# Designing a minibinder for a Kosmotoga PIN domain-like nucleic acid-binding protein

Target sequence: MFILDNTVLSNFFTIQNIDLLSKILENNVIVPSFVRDEFYMTKRHSEVSLPFPLQEIESSNFELFKRSFYASSYRGLHDGEISCIYLAAIKYVNSTILTDDKLARKYCKDFGIEVHGSVYILALGVIKNLITESCAELYLAKMKQKGFWLNENITVSAVLKNIKLKK

Starting binder: MKRKIIVDEEDNEVYSEDEDGDEDLLVSKKVSKIETRGNVVFLFDENGNFVALFPKDDELVIR

A model of the two together, with the target as the first chain:
């Protein structure tokens, strides 16, 4: 199961193709309620309906999780990002978090949670023959043009090569 | 990394204790299960409900 963060949603909104994101991830994806709320804090985002199942977060359970999370010095994340980690750690064990936030990715690794970003998703789209590699690189360029800082200067080509080498 | 995480079986409480011996109550719940995932230790009750978490580098003390 994939758990979406706001950074990924925003990147696919920027390329005006949240439907592509839905096609690539298929039936195996959720959005935490905190992430939906964060996404819709931007007025322009109200133009689209998110085509993903919403996962409501029980407030008392989430607040309990956050207490020891913060006490353990896991700081600097928004509630959307923490709710993704909460779901992957407690409710949907073995889920993959999709986020472009560098700190969130660091904490996921510490928790033993599989984590990937928007460039990985574009590479999956190429592998699934939903887009060409050149089209995926154009989408990535558009995300970068709009000021989204994806982990370093990674390309779709590099991610594809990395995935194929693990065969 | 120098703090202790104390599971108090008598009072059903979980504390942190720093180097100076200052204790902070984290939660008033009974701990029945302990799991480590990655570099994080998770504490659960007898029903599998979440109790607390802490880095595995912290010292766990059960009393």

All structures and effects on binding described here are computed predictions, not measurements.

## Tyrosine in place of Phe44, leucine in place of Phe50, asparagine in place of Leu53

How does this binder variant fare?

Prediction: A large loss. In the parent sequence, these residues cover a hydrophobic target patch including Leu64, Phe65, Ile90 and Phe111. The variant has no reliable bound structure, perhaps because smaller or more polar side chains suit that patch poorly.

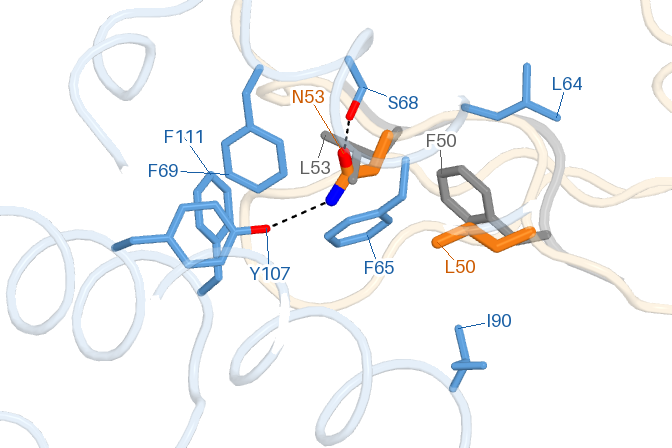
Binder mutations to Asn53 and Leu50 near target Phe65, Ile90 and Phe111, with old side chains gray, new ones orange and target residues blue. In every panel, a dashed line is a polar contact in that particular model; the description keeps to bonds found in a majority of the models.

## Leucine in place of Asn39, proline in place of Val51, alanine in place of Leu53

What follows from these binder mutations?

Prediction: They are predicted to be severely damaging, leaving the docking uncertain. Leucine cannot reproduce Asn39's side-chain hydrogen bonding to target Asp110, alanine offers less packing surface, and proline may distort the strand. Their contributions cannot be separated.

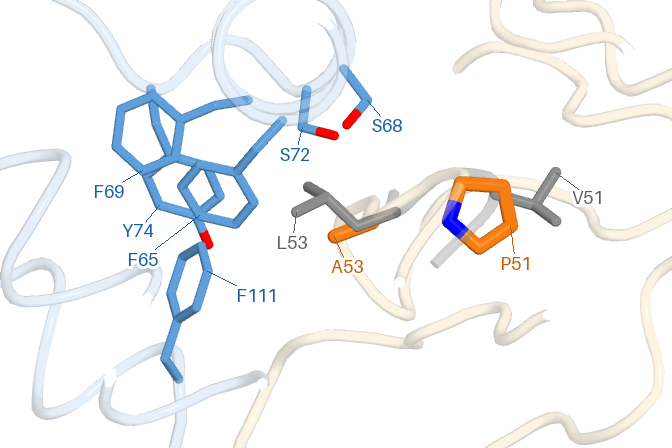
Binder mutations to Ala53 and Pro51 near target Phe65, Ser68 and Phe111.

## Leucine in place of Phe50

What does this binder mutation do alone?

Prediction: It is expected to reduce affinity. Leucine still meets target Phe65 and Ile90 but no longer Leu64, while binder Leu53 loses target Phe69. The broad aromatic ring apparently spans this patch better.

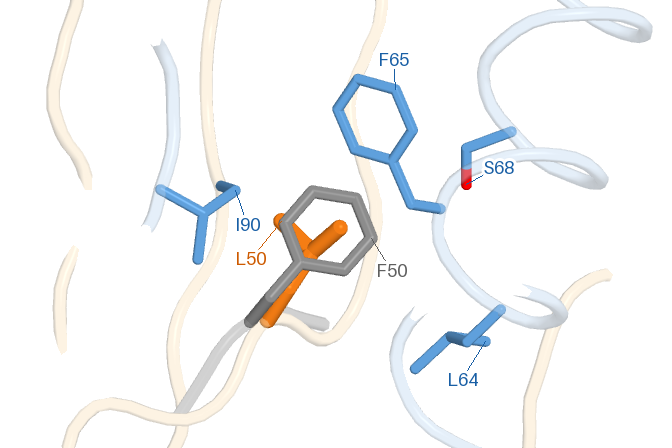
The binder's mutation to Leu50 beside target Leu64, Phe65 and Ile90.

## Tyrosine in place of Phe44, proline in place of Val51, alanine in place of Pro55

How does the binder respond?

Prediction: A large loss, with no dependable binding arrangement. Originally, Phe44 rests on target Ile90 and Pro55 on Ser72, while Val51 only grazes Leu64. A buried hydroxyl or a proline-disrupted strand could be responsible, but neither is tested alone.

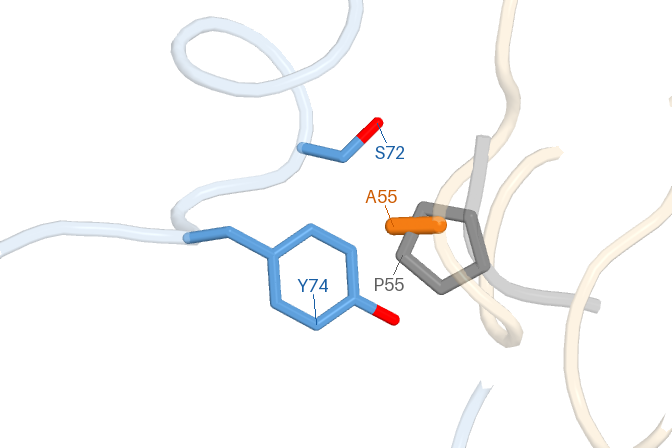
The binder's mutation to Ala55 near target Ser72 and Tyr74.

## Isoleucine in place of Phe50 and Val51, histidine in place of Ala52

What happens with three neighboring binder mutations?

Prediction: Affinity is expected to fall sharply. Like leucine, Ile50 misses target Leu64. Ile51 remains marginal, and His52 packs against target Ser68. Elsewhere, binder Asn49 gains a hydrogen bond, but binder Val27 loses target Leu64 and Arg3 loses its bond to target Ala71, suggesting a wider disturbance.

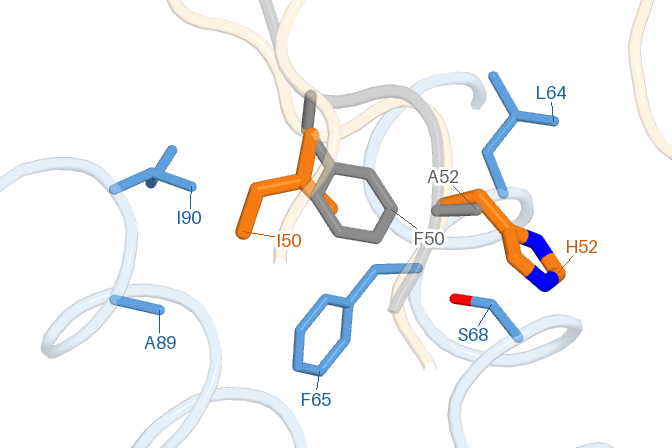
Binder mutations to Ile50 and His52 near target Leu64, Phe65, Ser68 and Ile90.

## Phenylalanine in place of Leu25, tyrosine in place of Leu26, isoleucine in place of Val40

What do these larger binder side chains do?

Prediction: A gain, and this variant becomes the parent sequence. Leu25 had no consistent contact, whereas Phe25 lies along the target helix at Leu64, Arg67, Ser68 and Ala71. Tyr26 adds a backbone hydrogen bond to target Arg67. Ile40 retains target Phe111 and also reaches Tyr74. Broader coverage probably helps, though the mutations share the credit.

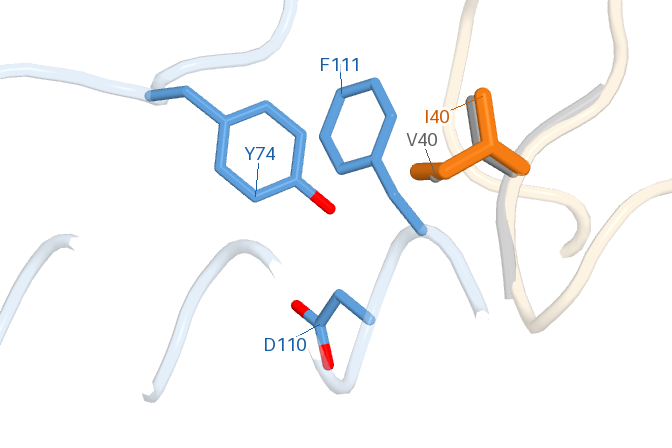
The binder's mutation to Ile40 beside target Tyr74, Asp110 and Phe111.

## Lysine in place of Pro55

How does this change to a binder strand fare?

Prediction: It is expected to enhance affinity and is carried forward. Proline rested against target Ser72. Lysine hydrogen-bonds to that residue's backbone and packs against Tyr74, plausibly because it combines hydrogen-bond donors with a long hydrocarbon stem.

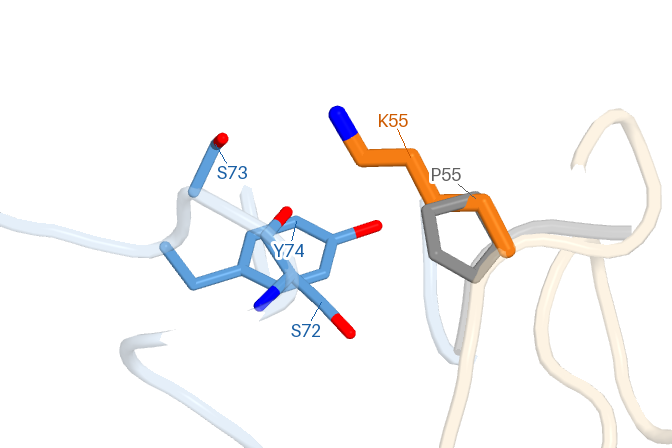
The binder's mutation to Lys55 near target Ser72 and Tyr74.

## Asparagine in place of Arg3, lysine in place of Glu10, serine in place of Asp58

What comes of these binder loop mutations?

Prediction: A loss. Asn3 preserves the hydrogen bond to target Ala71's backbone but gives up arginine's packing there and its bond to Ser72. Positions 10 and 58 stay clear of the target, making position 3 the likeliest cause.

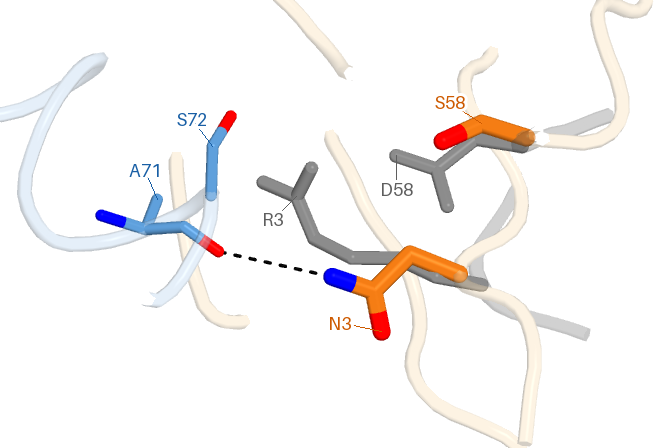
Binder mutations to Asn3 and Ser58, with target Ala71 and Ser72.

## Tyrosine in place of Glu17

Does an aromatic ring on this binder strand matter?

Prediction: It is tolerated, with essentially no change. Neither side chain consistently reaches the target. The parent sequence stays.

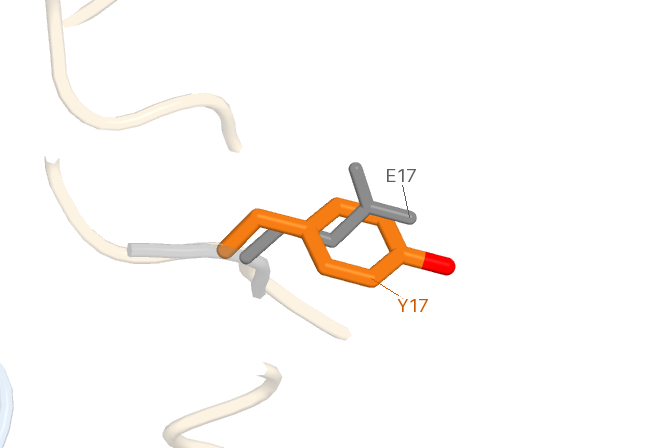
The binder's mutation to Tyr17, with no target residue close enough to draw.

## Glutamine in place of Phe25, tryptophan in place of Tyr26, phenylalanine in place of Gly38

What does redistributing the binder's aromatic rings do?

Prediction: This is predicted to be damaging. Gln25 abandons phenylalanine's contacts with the target helix, and binder Asn39 loses a hydrogen bond to target Asp110. Trp26 adds packing on target Ser68 and Ala71, and Phe38 covers Lys109 through Gly112, but these additions apparently cannot compensate.

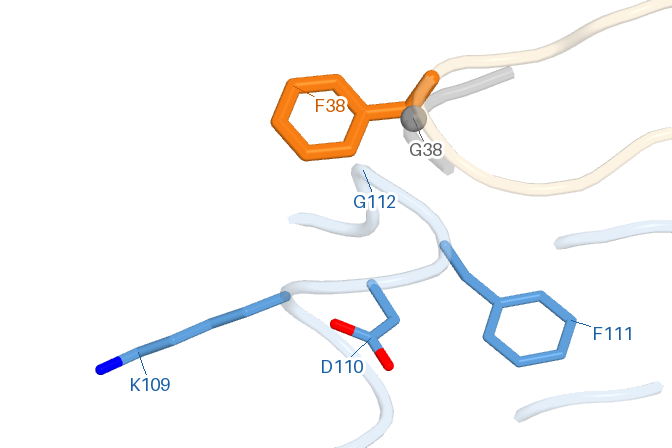
The binder's mutation to Phe38 beside target Lys109, Asp110, Phe111 and Gly112.

## Asparagine in place of Arg3

What does this binder mutation do in isolation?

Prediction: Affinity is expected to drop. Again, only the hydrogen bond to target Ala71's backbone survives. Asparagine seems too short to also pack against Ala71 and reach Ser72.

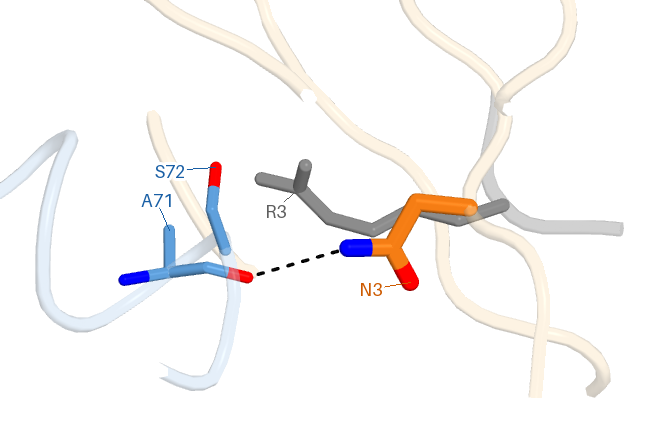
The binder's mutation to Asn3 near target Ala71 and Ser72.

## Glycine in place of Met1

Does the binder's first side chain matter?

Prediction: Little changes, and the parent sequence stays. Neither residue engages the target, and contacts gained and lost elsewhere have no apparent net effect.

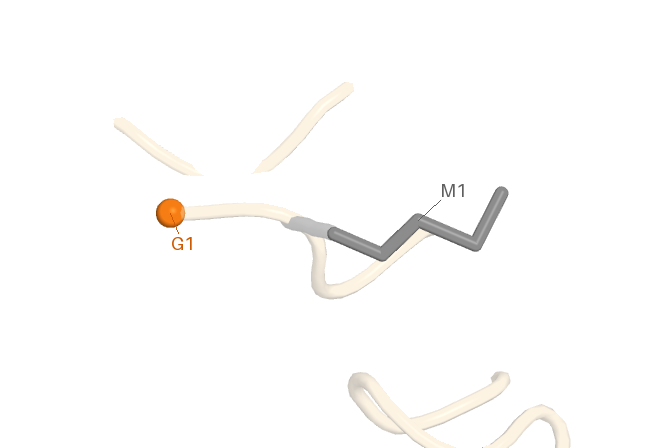
The mutation to Gly1, with the old binder overlaid on the new pose and no target residue nearby.

## Asparagine in place of Arg3, valine in place of Asp24, lysine in place of Asn39

How do these binder mutations combine?

Prediction: They are predicted to be advantageous, giving a new parent sequence. Val24 packs against target Ala71, which aspartate only brushed. Lys39 keeps the backbone hydrogen bond with target Asp110 and trades asparagine's other bond for packing and a salt bridge. Asn3 sheds the same contacts as before. Since it is unfavorable alone, the gain probably comes from Val24, Lys39 or both.

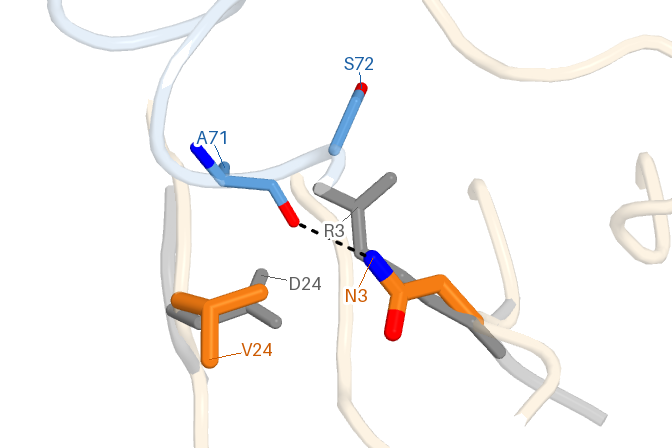
Binder mutations to Asn3 and Val24 near target Ala71 and Ser72.

## Methionine in place of Ser16, glutamate in place of Lys33 and Asn49

What effect do these scattered binder mutations have?

Prediction: No appreciable change, so none is kept. The original residues had no lasting target contacts. Met16 merely skims target Ser68 and Ala71, Glu49 grazes Asn61, and Glu33 remains out of contact.

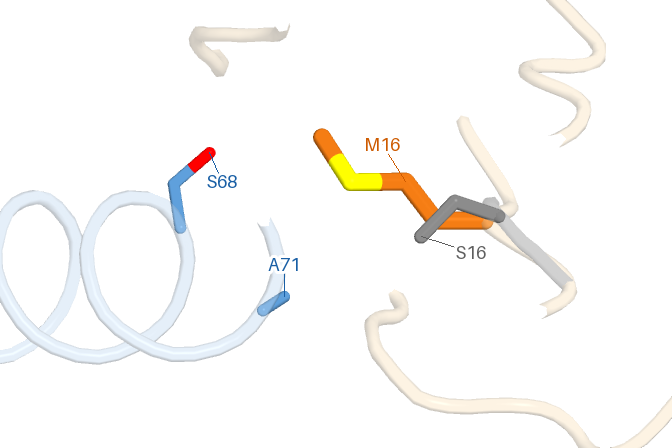
The binder's mutation to Met16 near target Ser68 and Ala71.

## Tyrosine in place of Ile40

How does a ring fare at this binder position?

Prediction: A large loss. Tyrosine retains target Phe111, contacts Asp110 and hydrogen-bonds to Ser73, but loses Tyr74. Binder Lys55 also loses both target Ser72 and Tyr74. The ring probably crowds a space that accommodates valine or isoleucine.

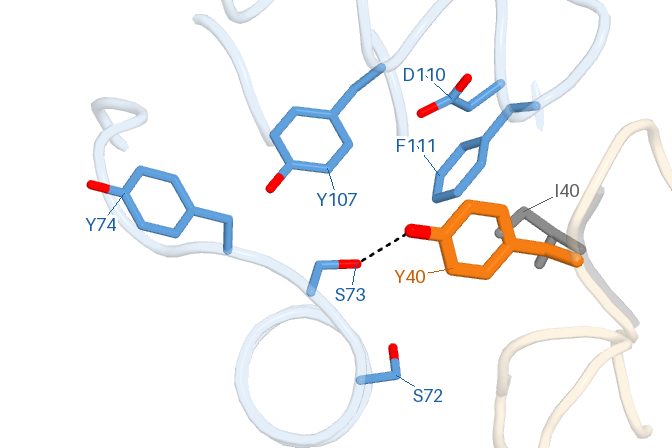
The binder's mutation to Tyr40 among target Ser73, Tyr74, Asp110 and Phe111.

## Lysine in place of Glu9, aspartate in place of Val24, proline in place of Lys55

What happens when two starting binder residues return alongside a loop mutation?

Prediction: The variant is expected to reduce affinity. Asp24 only brushes target Ala71, and Pro55 rests on Ser72 without lysine's hydrogen bond or Tyr74 contact. Binder Asn3 also loses its hydrogen bond. Position 9 stays out of contact, so the reversions probably explain the loss.

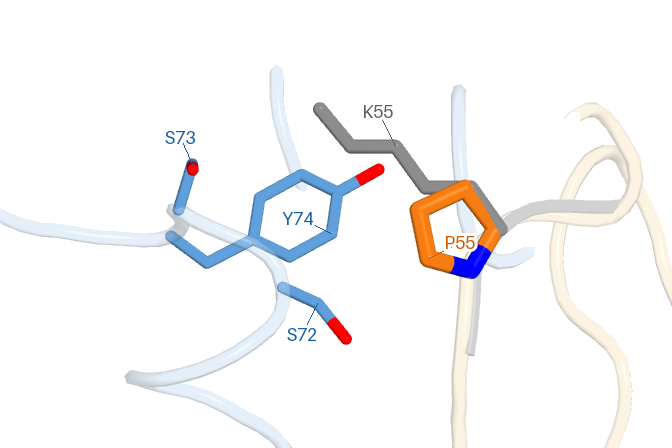
The binder's mutation to Pro55 near target Ser72 and Tyr74.

## The resulting design

The best design carries Asn3, Val24, Phe25, Tyr26, Lys39, Ile40 and Lys55. Its interface is confidently modelled, with a large predicted gain over the start.

Final binder: MKNKIIVDEEDNEVYSEDEDGDEVFYVSKKVSKIETRGKIVFLFDENGNFVALFKKDDELVIR

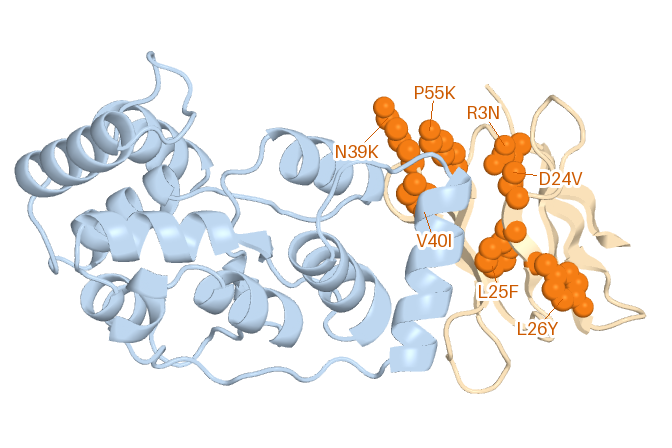
The final complex, with the target pale blue, the binder pale orange and mutated side chains as orange spheres.

## What this target wants from a binder

The predictions favor a hydrophobic center, with binder Phe42, Phe44, Phe50 and Leu53 covering target Leu64, Phe65, Ile90 and Phe111. Evidence is clearest for phenylalanine over leucine at binder position 50. The favored designs also place binder Val24 and Phe25 against the target helix, bond Tyr26's backbone to target Arg67, and fit a compact, branched side chain at binder position 40.

Around this center, the predictions favor long, positively charged binder side chains: Lys55 by target Ser72 and Tyr74, and, less certainly, Lys39 opposite target Asp110. Arginine beats asparagine at binder position 3 when compared directly, though restoring it in the final design is untested.

They argue against tyrosine at binder position 40 and smaller side chains at 50. Tyr44, Pro51 and replacements for Leu53 are suspect, but appear only in combinations. Mutations away from the interface offer little predicted benefit.